Target, 3799_t:CDS:1 from Glomeromycetes (possibly a single domain of the protein): MNDQISDSNSKPFPVTTRQSARVINGDHTEVLVLGFIDKILVIISQYGSIGSLIYATLEKSPAPLALSPTTASTPLLGIYPTLYQLYVNEIAQLIRNENQGEQRGVVVGLALKERAENEGTLGNTEVFENAMEMIKECKVW

Starting binder, a 66-residue minibinder: QELRFAQEIIRQFREEVEDEEPSESELFKRFLRLLVYFIGKHYGLDDEEFEEFERMLERLVRRRRR

Co-folded model of the target and the binder:
């Protein structure tokens, strides 16, 4: 039996879903986080497009070369520049810090404005910091 | 405000779940596949690249050891 939610806006949807949106320095920025039984999916998008998907593990720190404690990350699709690596590492660290028992793998979808990585350090920093706050608002861990 | 793109893909996913009632363990794979198809034109993937992605996805869906 599908037990309907008392509010009809959220039909019986078997996945925990959280969303947040802000305008950051004129750029509409949206975060979508989904909690599956075995994976967490974090999507950060500006203007509604998805540019890259990256997989990261939270627990098995056998990767000796990691720049951060998140260890291994694997690009699944699209580009994976240094800026995106910073996003993935920080997201994994944030989840680990808030719930050390969390063992689901994390998939990160990033669709930042194409010039965000070279539009100047201030723009990239503002988007990064705001995105992390938005992700904390959308925790499913 | 919410993601327009995300709202559309979530609506399509909800329809698929209602129609096929997949198991909880299949949901991530189905959603990610739908996501890639939805933006596949944006990535420009051909059939061979989609097959490679599917193999990678199969490995991810295999439950983490712990």
């Amino acid at each position: 039996m599908n037990d309907q939610i008392s509010d009809s806006n959220s039909k019986p949807f078997p996945v925990t879903t959280r969303q947040s949106a802000r305008v950051i320095n004129g750029d509409h920025t949206e975060v979508l986080v989904l909690g599956f039984i075995d994976k967490i999916l974090v999507i950060i998008s500006q203007y509604g497009s998805i540019g890259s998907l990256i997989y990261a593990t939270l627990e098995k720190s056998p990767a000796p070369l990691a720049l951060s404690p998140t260890t291994a990350s694997t690009p699944l699709l699209g580009i994976y520049p240094t800026l995106y690596q910073l996003y993935v590492n920080e997201i994994a660290q944030l989840i680990r810090n808030e719930n050390q028992g969390e063992q689901r793998g994390v998939v990160v979808g990033l669709a930042l404005k194409e010039r965000a990585e070279n539009e100047g350090t201030l723009g990239n920093t503002e988007v990064f910091e705001n995105a992390m706050e938005m992700i904390k608002e959308c925790k499913v861990w | 405000q919410e993601l327009r793109f995300a709202q559309e893909i979530i609506r399509q996913f909800r329809e698929e779940v209602e129609d096929e009632e997949p198991s909880e363990s299949e949901l991530f794979k189905r959603f990610l596949r739908l996501l890639v198809y939805f933006i596949g034109k944006h990535y420009g993937l051909d059939d061979e690249e989609f097959e490679e992605f599917e193999r990678m996805l199969e490995r991810l869906v295999r439950r983490r050891r712990r």

The site was a largely hydrophobic face of target strands, including L32, L34, L41, I43, L53, L76 and L77, bordered by loops carrying F13, P14, F36 and I50. The starting binder touched it with three helices. All structures here were computed, and every gain, loss or lack of change in binding is likewise an estimate rather than a measurement.

Each round made substitutions in the parent sequence, the best binder up to that point, and was compared with it.

## Round 1: F13V and R14I

Together, F13V and R14I were predicted to weaken binding greatly. In the parent, binder F13 and R14, both on helix 1, packed against target F13. The variant could not be placed on the target with confidence, so its contacts are unknown. Shorter, branched side chains may have covered the target's ring poorly, but neither substitution was tested alone.

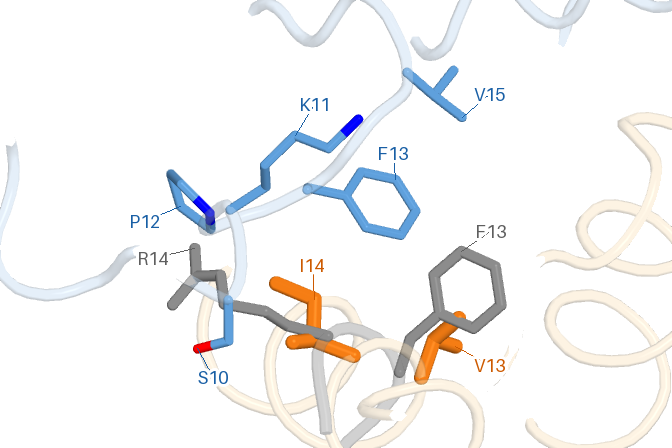
F13V and R14I near target K11, P12, F13 and V15, with old side chains in gray, new ones in orange and target residues in blue. Only one of the repeated predictions is pictured each time, with dashes for its possible hydrogen bonds; the text goes by what most predictions agree on, which may be fewer bonds.

## Round 2: R4P

R4P was computed to be neutral, and the parent was kept. Binder R4 only grazed target E30, and proline grazed target E30 and Y47. Proline usually disrupts a helix, but was probably tolerated this close to the start of helix 1.

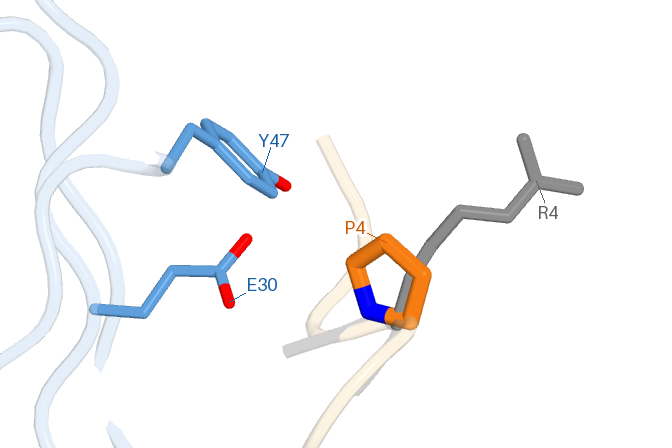
R4P beside target E30 and Y47.

## Round 3: H42F and Y43R

The helix 2 pair H42F and Y43R was predicted to strengthen binding and entered the parent sequence. Binder position 42 had no consistent target contact before or after. Binder Y43 had hydrogen-bonded to the backbone of target G51 and S52 and packed on target G51 and L77; arginine kept only the bond to G51. These contacts do not explain the gain, and neither substitution can be credited alone.

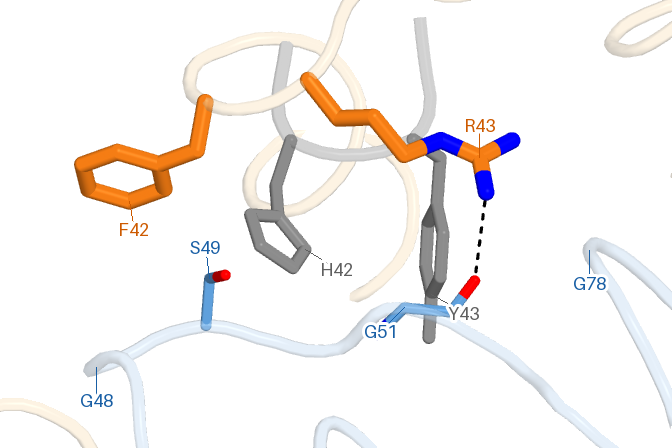
H42F and Y43R near target G48, S49, G51 and G78, with the old binder laid onto the new pose.

## Round 4: F53Y and M56L

F53Y with M56L, both in helix 3, was computed to be unfavorable. Binder F53 had only brushed target L53, L76 and L77, whereas tyrosine packed on the latter two. At binder position 56, leucine kept methionine's contact with target L76 but lost T74. Binder L35 gained target L53, while binder I10, V36 and L60 lost target T17, L77 and K39, respectively. Closer local packing may have come at the expense of the wider fit.

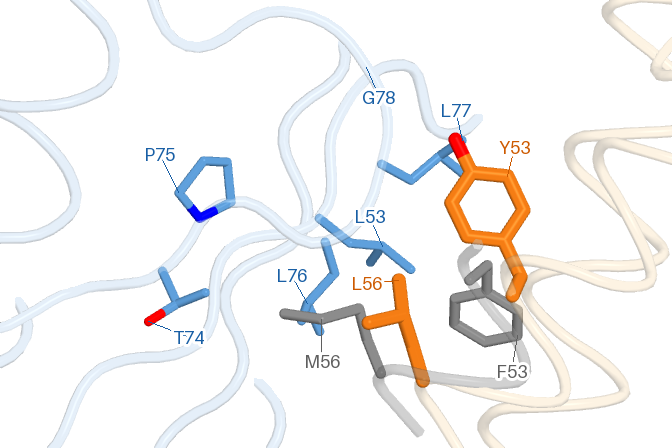
F53Y and M56L near target L53, T74, L76 and L77.

## Round 5: Q1Y and L60R

A large weakening of binding was predicted for Q1Y with L60R. At the binder's N-terminus, tyrosine still packed on target H28 but lost glutamine's hydrogen bond to it. In helix 3, arginine kept leucine's contact with target Y55 and hydrogen-bonded to target T74, but no longer packed on target K39. A positive charge near that lysine may have been costly, though the lost bond to H28 could also have mattered.

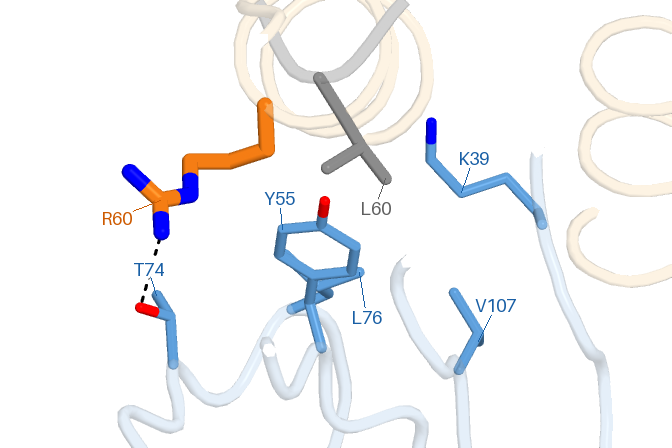
L60R near target K39, Y55, T74 and L76.

## Round 6: A6L and M56V

Combining A6L and M56V was predicted to weaken binding. Binder A6, in helix 1, had packed on target Q19 and L32 and made a backbone hydrogen bond to target E30. Leucine packed on target E30, L32 and I43 without that bond, and binder I10 lost target F13 and T17, suggesting that the extra bulk displaced the helix. Valine at binder position 56 kept target L76 but lost T74, so either substitution could have contributed.

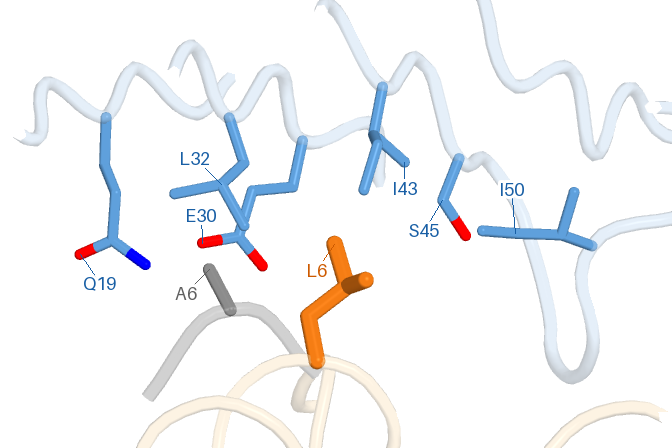
A6L among target Q19, E30, L32 and I43.

## Round 7: E2L and F31Y

E2L and F31Y together were computed to be highly unfavorable, and no reliable pose emerged. Binder E2 had been only lightly in touch with target H28 and E30, whereas binder F31, in helix 2, sat against target L34, F36 and L41. A hydroxyl pushed into that hydrophobic patch is the likelier cause, although it was not isolated.

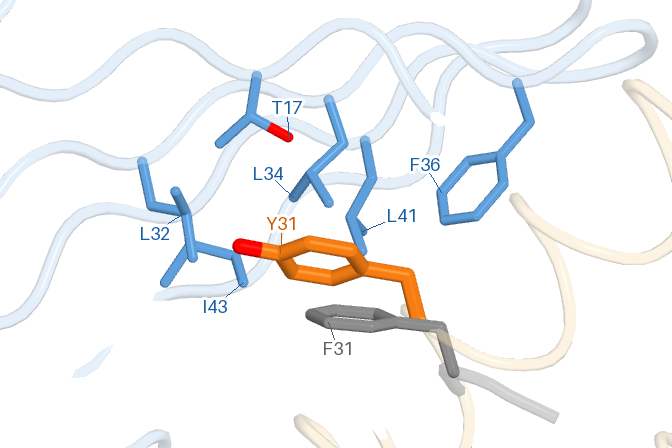
F31Y near target L34, F36 and L41, with the variant laid onto the earlier design's pose.

## Round 8: L27T

On its own, L27T was predicted to weaken binding sharply. Binder L27, in helix 2, had bridged target P14, V15 and F36, and the shorter, more polar threonine reached only F36. The leucine's nonpolar contact with the P14–V15 loop therefore appeared valuable.

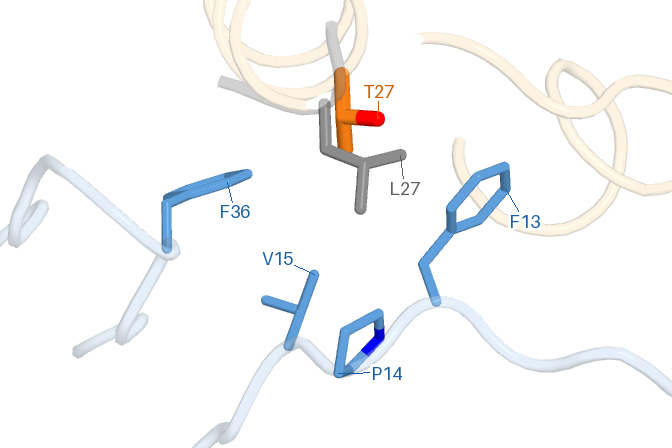
L27T beside target P14, V15 and F36.

## Round 9: F31L, I39V and L60E

The combination of F31L, I39V and L60E was computed to be strongly unfavorable. In the parent, binder F31 contacted target L34, F36 and L41, binder I39 contacted target I50, L53 and L77, and binder L60 contacted target K39 and Y55. The variant had no trustworthy pose. Reducing hydrophobic surface at all three positions may have been too much, but their shares cannot be separated.

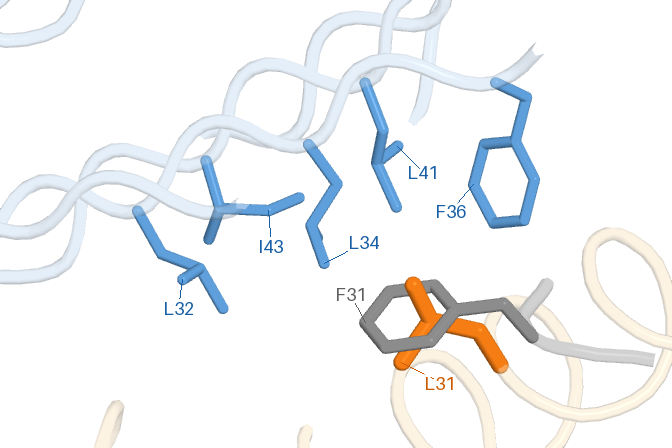
F31L near target L34, F36 and L41.

## Round 10: A6T

A6T was predicted to strengthen binding and was carried forward. Threonine kept alanine's packing on target L32 and its backbone hydrogen bond to target E30, while adding hydrogen bonds to target Q19 and E30. It seemed suited to this boundary between polar and nonpolar surface, offering a hydroxyl and a methyl group with less bulk than the leucine of round 6.

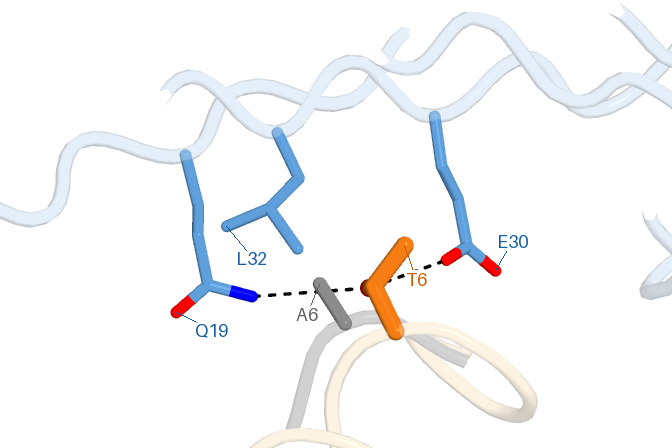
A6T with target Q19, E30 and L32.

## Round 11: Q7L and F53W

For Q7L with F53W, the prediction was much weaker binding. Binder position 7, in helix 1, only skimmed target Q19 with either side chain. Tryptophan packed on target L53, L76 and L77, which phenylalanine had merely brushed. However, binder L32 lost target L53, and binder L45 and E49 lost target L77, as though the larger ring crowded out its neighbors.

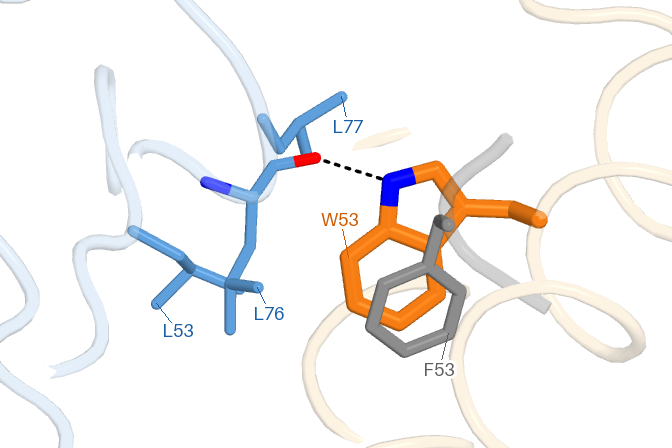
F53W against target L53, L76 and L77.

## Round 12: I39V

I39V alone was computed to be unfavorable. One carbon shorter than isoleucine, valine still touched target I50 from helix 2 but no longer reached target L53 or L77, which plausibly loosened the packing. Elsewhere, binder E2, L3 and E49 lost contact with target H28, A21 and L77, respectively.

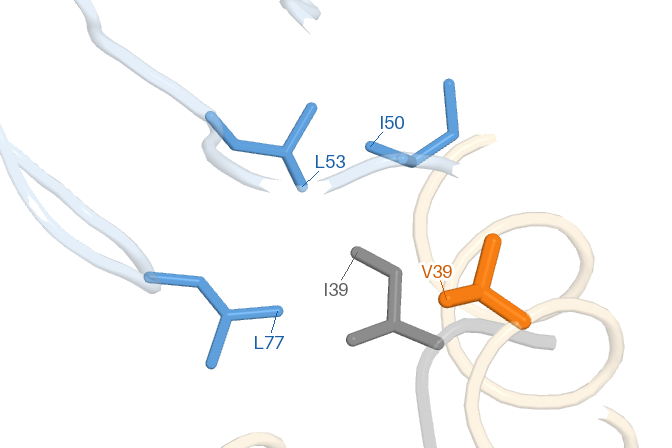
I39V near target I50, L53 and L77.

## Round 13: F53W

Tested alone, F53W was predicted to weaken binding greatly, so it could account for round 11 without Q7L. Tryptophan packed on target L77 and hydrogen-bonded to the backbone of target L76. Yet binder L32 again lost target L53, and binder E2 and L3 lost target H28 and A21. As with tyrosine in round 4, a larger ring seemed to gain local contact while disturbing the rest.

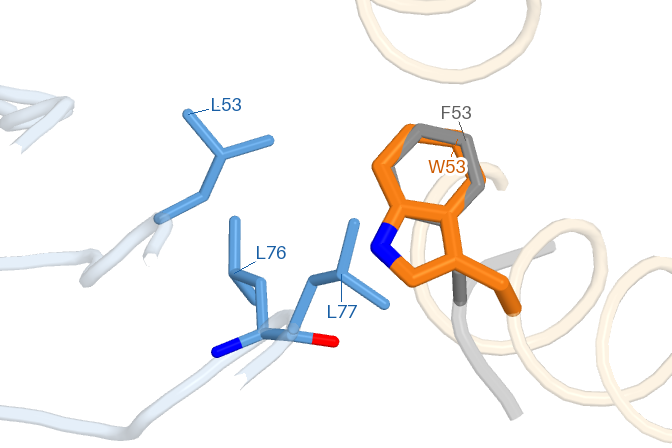
F53W beside target L53, L76 and L77.

## Round 14: E24N and L27G

E24N plus L27G, both in helix 2, was computed to be unfavorable. Binder E24 had packed on target P14 and I37, while asparagine only grazed target F36 and I37. Glycine gave up leucine's packing on target P14 and V15 and hardly touched F36. Binder F13 and P22 picked up target F36 and V15, respectively, and binder S23 formed a backbone hydrogen bond with target I37. That rearrangement may explain why the predicted loss was smaller than for L27T.

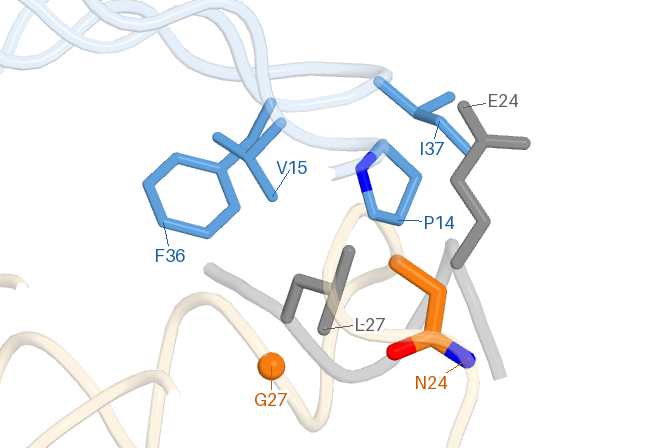
E24N and L27G near target P14, V15, F36 and I37.

## Round 15: L3F, L35V and I39V

Binding was predicted to weaken substantially with L3F, L35V and I39V. In the binder's N-terminal loop, phenylalanine extended leucine's contact with target A21 to Q19 and S20. In helix 2, binder V35 kept target I43 but lost I50, and binder V39 kept target I50 but lost L53 and L77. Shortening side chains a helical turn apart probably left the interface underpacked.

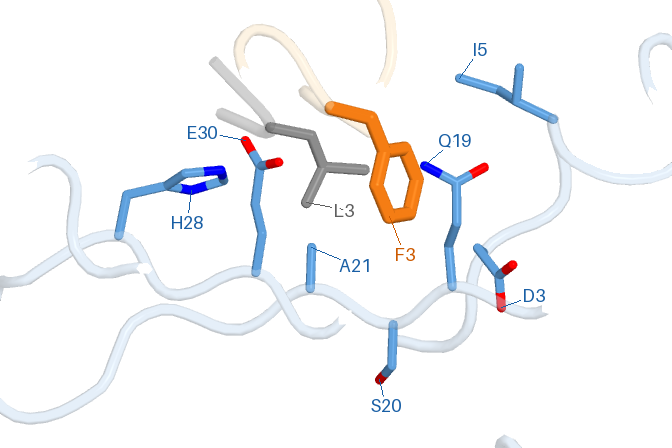
L3F near target Q19, S20, A21, H28 and E30.

## Round 16: L3F

L3F by itself left predicted binding essentially unchanged and was not adopted. This time phenylalanine lost leucine's packing on target A21 and only brushed target E30, while binder L35 gained target L53. This tolerance pointed to the valines as the likelier source of the predicted loss in round 15.

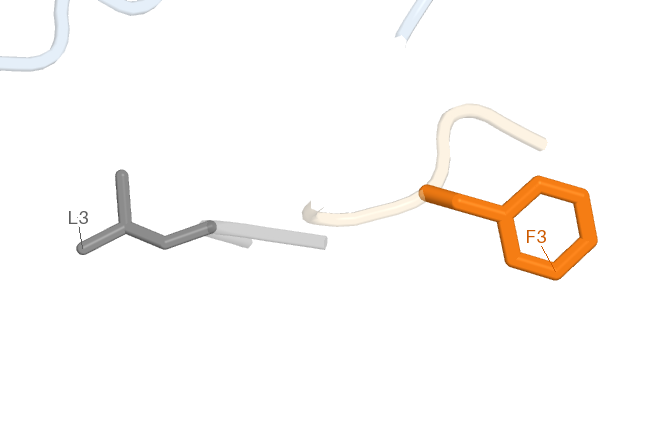
L3F, with the old binder laid onto the new pose and no target residue close enough to be drawn.

## Round 17: I39V, M56K and R63D

Together, I39V, M56K and R63D were predicted to strengthen binding, and all three were retained. Binder V39 again touched only target I50. Lysine at binder position 56 kept methionine's packing on target L76 and added a hydrogen bond to the backbone of target P75, which neither leucine nor valine could offer. Binder position 63, in helix 3, had no lasting target contact in either form. Binder L32 gained target L41, and binder F53 gained target L76.

Since I39V alone had been computed to be unfavorable, its partners presumably compensated. The lysine offers the clearest explanation, but was not separated from R63D.

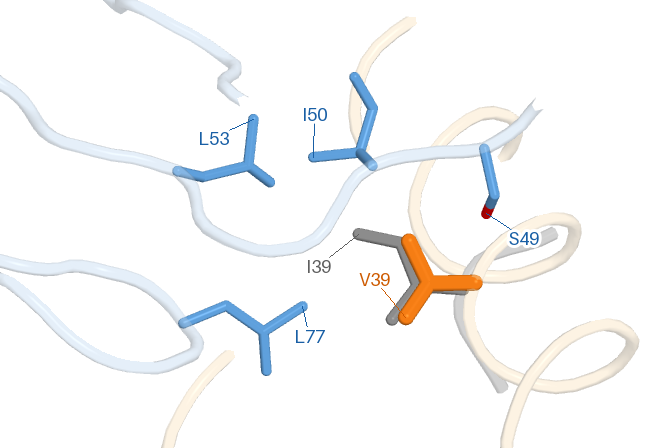
I39V near target S49, I50, L53 and L77.

## The final design

The best design came from round 17 and carried A6T, I39V, H42F, Y43R, M56K and R63D. Its interface was modelled with confidence, and it was predicted to bind far more strongly than the starting binder.

Final sequence: QELRFTQEIIRQFREEVEDEEPSESELFKRFLRLLVYFVGKFRGLDDEEFEEFERKLERLVRDRRR

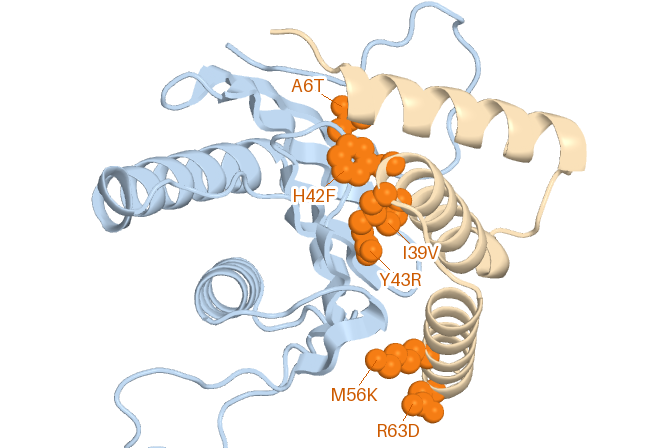
The whole final complex, with the target in pale blue, the binder in pale orange and side chains that differ from the start as orange spheres.

## What the target wants from a binder

The predictions favored a hydrophobic center on helix 2: binder L27 against target P14, V15 and F36, binder F31 against target L34, F36 and L41, and binder L35 against target I43, I50 and L53. Binder F13 and R14 over target F13, and binder L60 against target K39 and Y55, also appeared worth keeping. Of these positions, only 27 was varied alone.

Around that center, the predictions favored side chains that could both pack and hydrogen-bond. The clearest case was a small threonine at binder position 6, facing target Q19, E30 and L32. A long lysine at binder position 56, reaching target P75 and L76, was supported only in combination, as were binder F42 and R43. Binder positions 3 and 4 tolerated the substitutions tried singly.

The predictions argued against enlarging binder F53, especially to tryptophan, and against shortening the central hydrophobic side chains or making them polar. At binder position 39, they preferred isoleucine when nothing else changed, and valine was part of a predicted gain only alongside M56K and R63D.